User: A histidine on a loop of my target, an LRAT domain-containing protein from oysters (Ostreidae), lies against the sheet of an 81-residue minibinder. What surrounds it?

Target, possibly a single domain: MVGIRMVLLTVLIGALASRTFGTPLVVHHILRPIRTDCSVPEAGSKPFFYGTNNLACIYLTHIGLHRKKRSLQLPVHSFVHSFIYYDGWFAEFGTKDTTLRRHSPKNAHCGPKIMHPPAGFSKLPFDCIRRCASKYHLVFGQYNLLNNNCHYFSNRMMEVLCHEVTCPLWCL

Starting binder: VEVEEARENGRAYVRVKVGSSWRTFDVSDVRNRYLTVKIEGDDYDIYVYANRSDDDYAMVWVFREDDDGFEEIERLRIRLD

The two are predicted to dock like this:
């Protein structure tokens, strides 16, 4: 009797503390399983990369650089934008939806960078990743800065690439 | 940037021209299942990654990275034997 009530109270306090401090990226990262074996290439596997772009530049592009009337406002950025590269394609999630591009990520003029060496290697065909990206907003919802932003997408796609041997059902 | 495959003495190579200089990388010598090489340039860097595709072939990726970002320039499937 007492043990059940103490467990429920502990879970409630933990949930409230989590909401109060509002660090969904940290919580998501802690709960995500990490497999180190995908960093060792297998025959027939292809590299995948984590990449970043300048979020301040992306914001200025979104609101239009021609709005110089407020030129005295200095941009203060606290985040980078993230994306992945796999098998010839850049994949990213923004406020409207996922974007798949060849050759360069969205807002290439902002100086995107790839982390080296590759984040890992995968045998999944790109068609699987295309399907995952297409279904992403249906499965995980619309873009939300706190709990479903570009970093959640990047991490989830890398988790699929790293850990799945066949395309996961939610991507089909 | 120019990318060529080459063969010599039964071994497979990839040759990469950056500016006026060629660099040559042995893709047949596989104790490690992949090759990672960076070629630094003035205006951009070139990255070469190679992994064994199967018993007979290697896959080689050549990337360029500059101020505008990261681009896959070439992808080669090179016969090992």
């Amino acid at each position: 009797m007492v043990g059940i009530r103490m467990v429920l109270l502990t879970v409630l306090i933990g949930a409230l503390a989590s909401r109060t401090f509002g660090t969904p990226l940290v919580v998501h990262h802690i709960l995500r399983p990490i497999r180190t074996d995908c960093s060792v290439p297998e025959a027939g596997s292809k590299p995948f990369f984590y990449g970043t772009n300048n979020l301040a530049c992306i914001y200025l592009t979104h609101i239009g650089l021609h709005r110089k009337k407020r030129s005295l406002q200095l941009p203060v950025h606290s985040f980078v934008h993230s994306f992945i590269y796999y098998d010839g394609w850049f994949a990213e999630f923004g406020t409207k939806d996922t974007t798949l591009r060849r050759h360069s990520p969205k807002n290439a003029h902002c100086g995107p960078k790839i982390m080296h060496p590759p984040a890992g290697f995968s045998k999944l065909p790109f068609d699987c990743i295309r399907r995952c990206a297409s279904k992403y907003h249906l499965v995980f919802g619309q873009y939300n800065l706190l709990n479903n932003n570009c970093h959640y997408f990047s991490n989830r796609m890398m988790e699929v690439l790293c850990h799945e041997v066949t395309c996961p059902l939610w991507c089909l | 940037v120019e990318v060529e495959e080459a063969r010599e003495n039964g071994r497979a190579y990839v040759r990469v021209k950056v500016g006026s200089s060629w660099r040559t990388f042995d893709v047949s010598d596989v104790r490690n299942r992949y090759l990672t090489v960076k070629i630094e340039g003035d205006d951009y860097d070139i990255y070469v990654y190679a992994n064994r595709s199967d018993d007979d072939y290697a896959m080689v990726w050549v990337f360029r990275e500059d101020d505008d970002g990261f681009e896959e320039i070439e992808r080669l499937r090179i016969r090992l034997d």

Advisor: That is the target's His116, met by the binder's Tyr47, Tyr49, Glu65 and Phe70. The site also includes the target's Phe49, Tyr85, Phe121, Asp87 and several prolines. All structures and effects here are computed predictions, and none is confirmed by experiment.

User: Each candidate changes the binder and is compared with the parent, the best design so far. What do Thr36 to Ala and Arg52 to Pro do together?

Advisor: The pair is computed to be favorable and becomes the parent. Binder position 36 has no steady target contact either way. Pro52, like the arginine, rests against the target's Ala43 and shares a backbone hydrogen bond with its Gly44. The pose shifts, and the binder's Asn51 loses a hydrogen bond to the target's Glu42 backbone. These contacts don't explain the gain, and neither replacement can be credited alone.

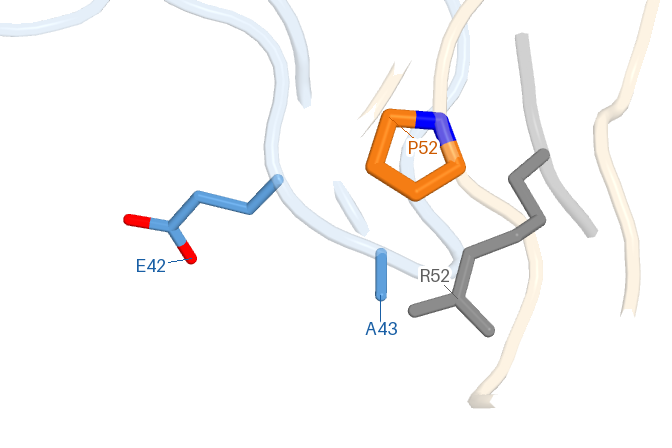
Arg52 to Pro near the target's Glu42 and Ala43, with the old side chain gray, the new one orange and target residues blue. In every panel, a dashed line is a polar contact in that particular model; the discussion ignores those that don't recur across predictions.

User: What about Trp61 to Tyr?

Advisor: It is predicted to be harmful. The tryptophan lies across the target's Lys46 and Pro47, whereas tyrosine reaches only Pro47. The pose shifts, and the binder's Val18 and Arg23 find new contacts around the target's Leu25, which apparently don't compensate for the smaller ring.

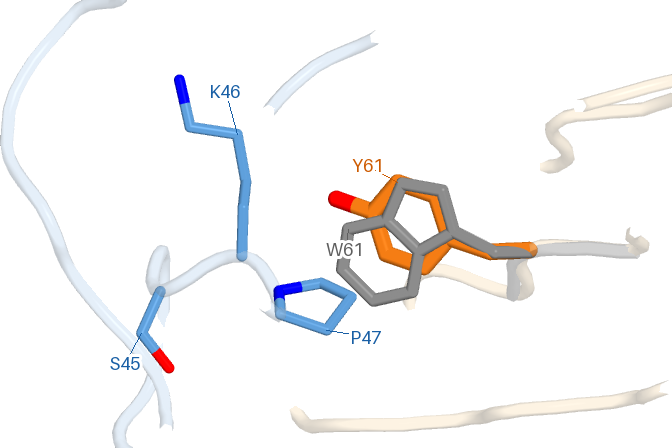
Trp61 to Tyr beside the target's Ser45, Lys46 and Pro47, with the old binder laid onto the new pose.

User: And Val37 to Lys?

Advisor: This replacement is predicted to be tolerated, with no real gain, so the parent stays. Neither side chain steadily touches the target. Elsewhere, the binder's Phe70 gains a backbone hydrogen bond with the target's His103, while its Asn51 loses one to the target's Ser45 backbone.

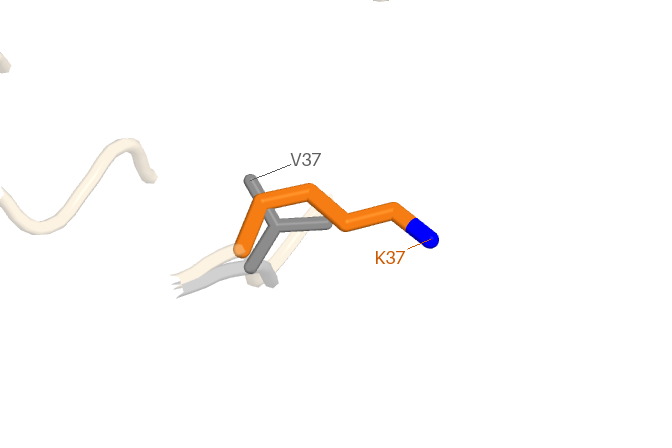
Val37 to Lys, with no target residue close enough to draw.

User: How does Arg75 to Lys fare?

Advisor: It is predicted to be severely damaging. The arginine forms a salt bridge with the target's Asp87, while lysine makes no lasting contact. Positive charge alone seems insufficient: the bridge probably needs arginine's longer reach and its forked tip, which suits a carboxylate.

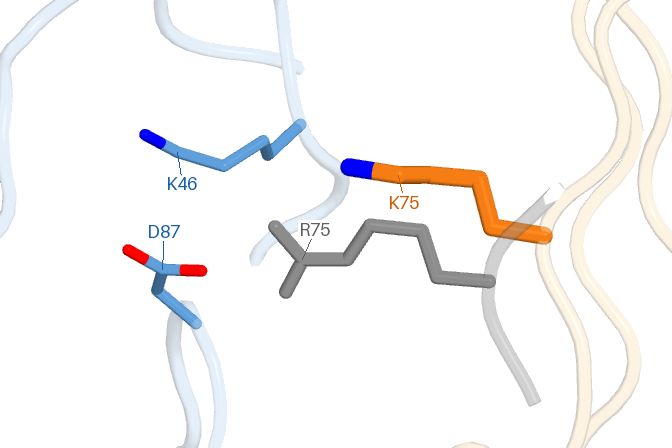
Arg75 to Lys with the target's Lys46 and Asp87.

User: What happens with Tyr34 to Phe plus Arg75 to Pro?

Advisor: The combination is computed to be strongly unfavorable. Phe34 keeps the tyrosine's contact with the target's Pro41 and adds its Phe121, but Pro75 cannot pair with the target's Asp87. The pose shifts, and the binder's Tyr49 leaves the target's Pro117. The lysine result makes the missing salt bridge a likely cause, though proline may also distort the strand. The effect of Phe34 alone is unknown.

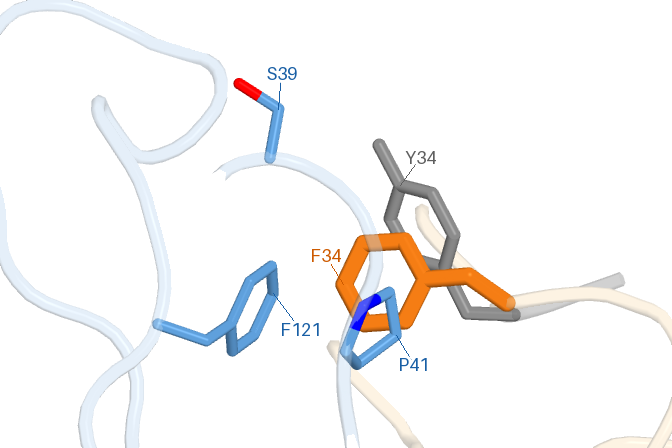
Tyr34 to Phe with the target's Ser39, Pro41 and Phe121.

User: What does Phe70 to Tyr do?

Advisor: It is predicted to be very harmful. The phenylalanine nestles among the target's Phe49, Tyr85, Ile114 and His116. With tyrosine, no reliable binding arrangement emerges, so its contacts can't be read. The added hydroxyl may not fit this largely nonpolar pocket.

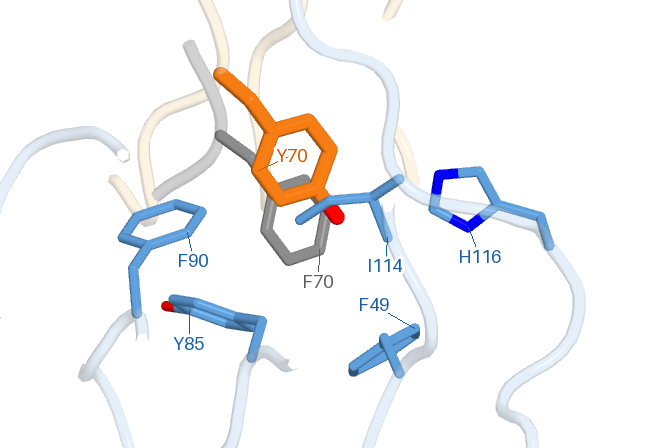
Phe70 to Tyr with the target's Phe49, Tyr85, Phe90, Ile114 and His116.

User: And Phe70 to Trp?

Advisor: Tryptophan is also predicted to be severely damaging. It keeps the phenylalanine's neighbors and reaches the target's Phe90. However, the binder's Glu65 loses its hydrogen bonds to the target's Ile114 backbone and His116, and its Tyr49 comes off the target's Pro117. Both larger rings fail, suggesting a pocket with little spare room.

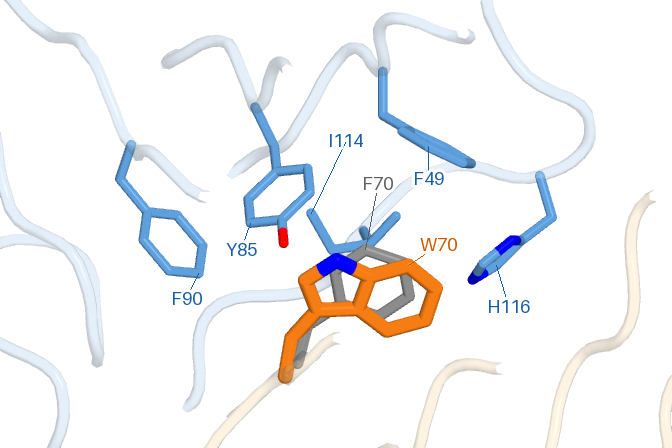
Phe70 to Trp with the target's Phe49, Tyr85, Phe90, Ile114 and His116.

User: What is the effect of Glu71 to Lys?

Advisor: The charge reversal is predicted to be harmless, and the parent is unchanged. Glutamate only grazes the target's Tyr85 and lysine has no stable contact, so there seems little to lose. The binder's Asn51 newly touches the target's Phe121, without evident benefit.

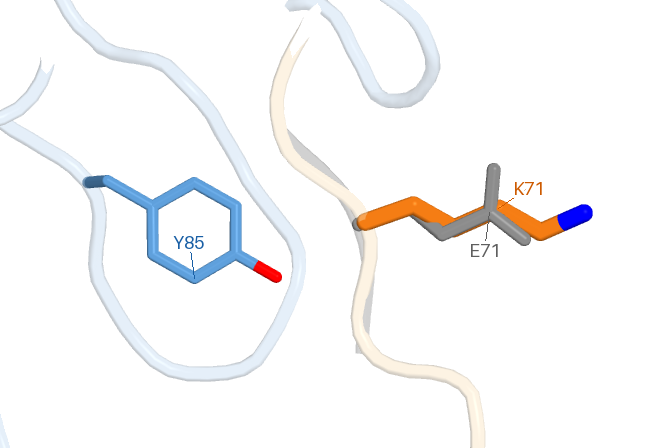
Glu71 to Lys near the target's Tyr85.

User: How about Trp61 to His?

Advisor: That is computed to be unfavorable. Like tyrosine, histidine holds on to the target's Pro47 but loses its Lys46. Tryptophan's broad double ring is probably needed to cover both.

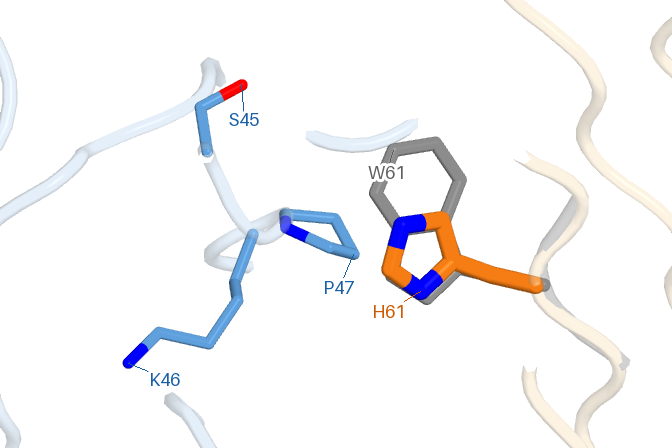
Trp61 to His beside the target's Ser45, Lys46 and Pro47, with the old binder laid onto the new pose.

User: What comes of Asn51 to Val?

Advisor: Valine is predicted to be advantageous, and this candidate becomes the parent. The asparagine touches the target's Pro41 and hydrogen-bonds to its Ser45. Valine gives up those bonds and sits against both Pro41 and the target's Phe121, while the binder's Pro52 moves from the target's Ala43 to Pro41. Covering this nonpolar patch seems worth more than the polar bonds, and valine also suits a strand.

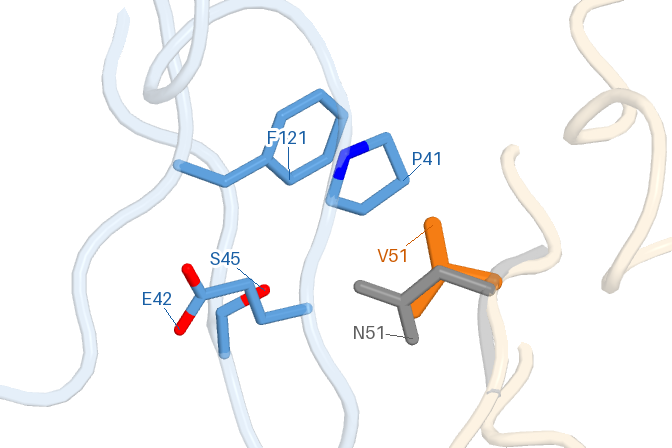
Asn51 to Val with the target's Pro41, Glu42, Ser45 and Phe121.

User: And Asp68 to Arg?

Advisor: It is predicted to be helpful and is carried into the new parent. On this binder loop, aspartate merely brushes the target's Ser104 and Ala108, while arginine lies along its Ala108 and His109. Backbone hydrogen bonds also appear from the binder's Phe70 to the target's His103, and from the binder's Glu72 to the target's Tyr85. With no salt bridge from the new arginine, its length may matter more than its charge.

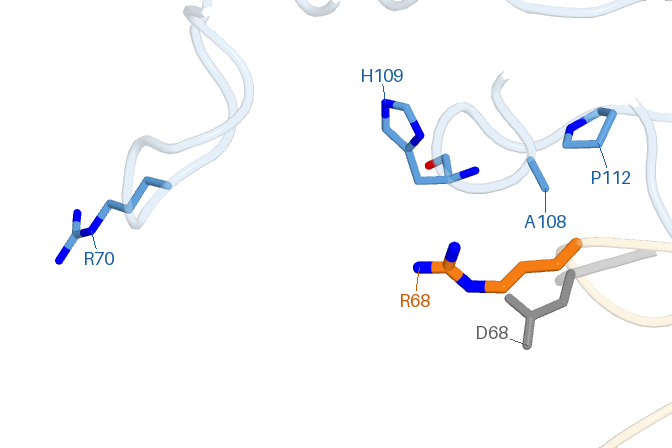
Asp68 to Arg with the target's Arg70, Ala108, His109 and Pro112.

User: What does Tyr47 to Arg change?

Advisor: Its effect is computed to be neutral, so the parent stands. Arginine keeps the tyrosine's contact with the target's His116 and adds a hydrogen bond to it. The binder's Tyr49 and Glu65 also settle against that histidine, but Glu65 lets go of the target's Ile114, and the binder's Phe63 leaves the target's Pro47. Gains and losses appear to cancel.

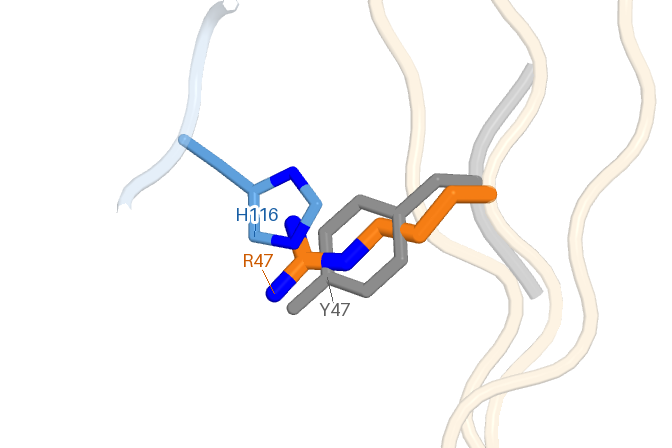
Tyr47 to Arg beside the target's His116.

User: What about Glu65 to Gln?

Advisor: The amide is predicted to be damaging. Glutamate hydrogen-bonds to the target's Ile114 backbone and His116. Glutamine keeps the Ile114 bond and touches the target's Lys113, but loses the bond to His116. Among other rearrangements, the binder's Arg68 leaves the target's Ala108 and His109. A charged carboxylate is probably the better partner for this histidine.

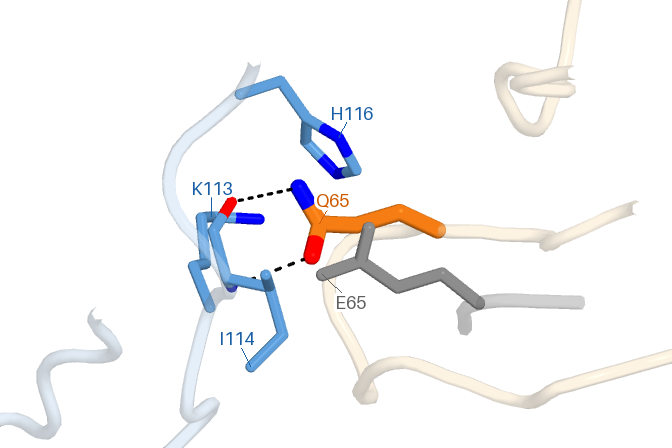
Glu65 to Gln with the target's Lys113, Ile114 and His116.

User: How does Gly69 to Gln turn out?

Advisor: It is computed to be unfavorable. Both residues only skim the target's His103 and Ser104, so direct contacts don't explain it. The binder's Glu72 loses its backbone hydrogen bond to the target's Tyr85, perhaps because glycine allows a shape at the start of this strand that glutamine resists.

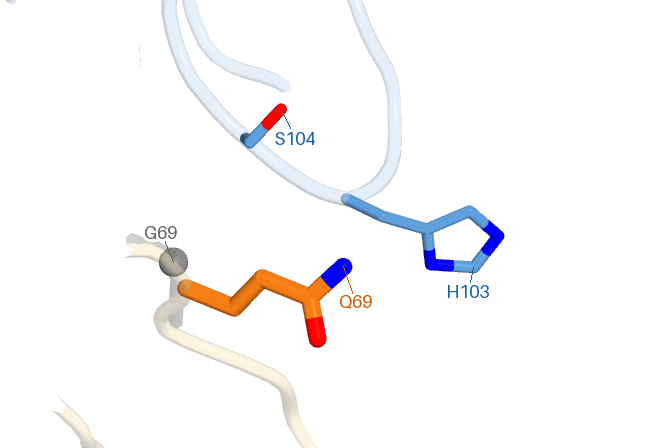
Gly69 to Gln near the target's His103 and Ser104.

User: And Glu72 to Leu?

Advisor: Leucine is predicted to be highly harmful. It removes a negative charge near the target's Asp87, which might seem useful, but the backbone hydrogen bond to the target's Tyr85 fades to a slight touch. The binder's Arg75 also loses its salt bridge with Asp87, and its Arg68 slips off the target's Ala108. The glutamate may help hold Arg75 in position.

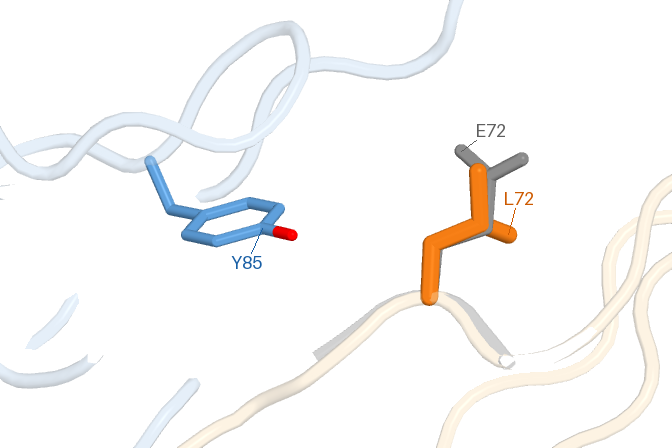
Glu72 to Leu near the target's Tyr85, with the old binder laid onto the new pose.

User: What does Phe70 to Tyr do in the current parent?

Advisor: Here too it is computed to be strongly unfavorable, though its contacts can now be read. Tyrosine keeps the target's Tyr85, Ile114 and His116, but loses the phenylalanine's contacts with its Phe49 and Phe90 and the backbone bond with its His103. The binder's Phe63, Glu65 and Arg68 each shed a contact as well. This again suggests a pocket too snug for anything larger.

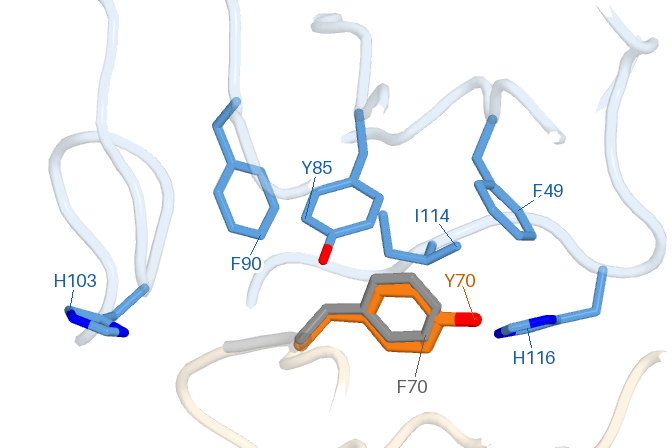
Phe70 to Tyr with the target's Phe49, Tyr85, Phe90, His103, Ile114 and His116.

User: Which design is best overall, and what does this target want?

Advisor: The best combines Thr36 to Ala, Arg52 to Pro, Asn51 to Val and Asp68 to Arg. It is predicted to be highly advantageous relative to the start, with a confidently modelled interface.

Its sequence: VEVEEARENGRAYVRVKVGSSWRTFDVSDVRNRYLAVKIEGDDYDIYVYAVPSDDDYAMVWVFREDDRGFEEIERLRIRLD

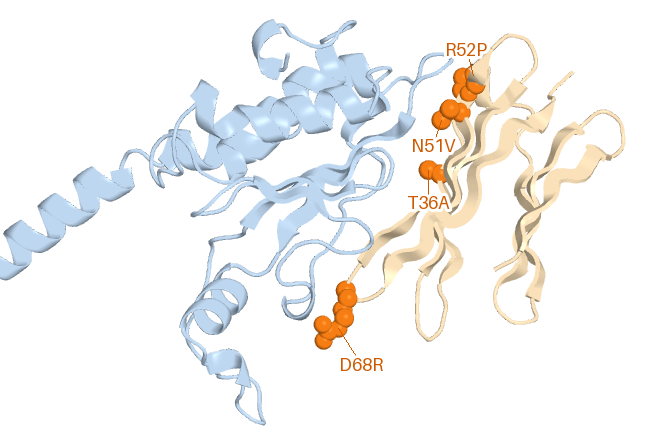
The whole final complex, with the target pale blue, the binder pale orange and side chains that differ from the start as orange spheres.

The predictions favor phenylalanine at binder position 70, in the pocket formed by the target's Phe49, Tyr85, Phe90, Ile114 and His116, and arginine at 75, paired with the target's Asp87. They also favor the binder's Trp61 over the target's Lys46 and Pro47, and its Glu65 bonded to His116. Nonpolar valine at binder position 51 suits the target's Pro41 and Phe121, and a long arginine at 68 reaches the target's Ala108 and His109. The binder's Tyr49 and Phe63 add aromatic contacts, though neither is varied here.

Binder positions 37, 47 and 71 each tolerate the positive residue tried. The predictions argue against larger rings at 70, smaller rings at 61, lysine at 75 and glutamine at 65. They also favor keeping the binder's Gly69 and Glu72, whose side-chain contacts alone would understate their importance.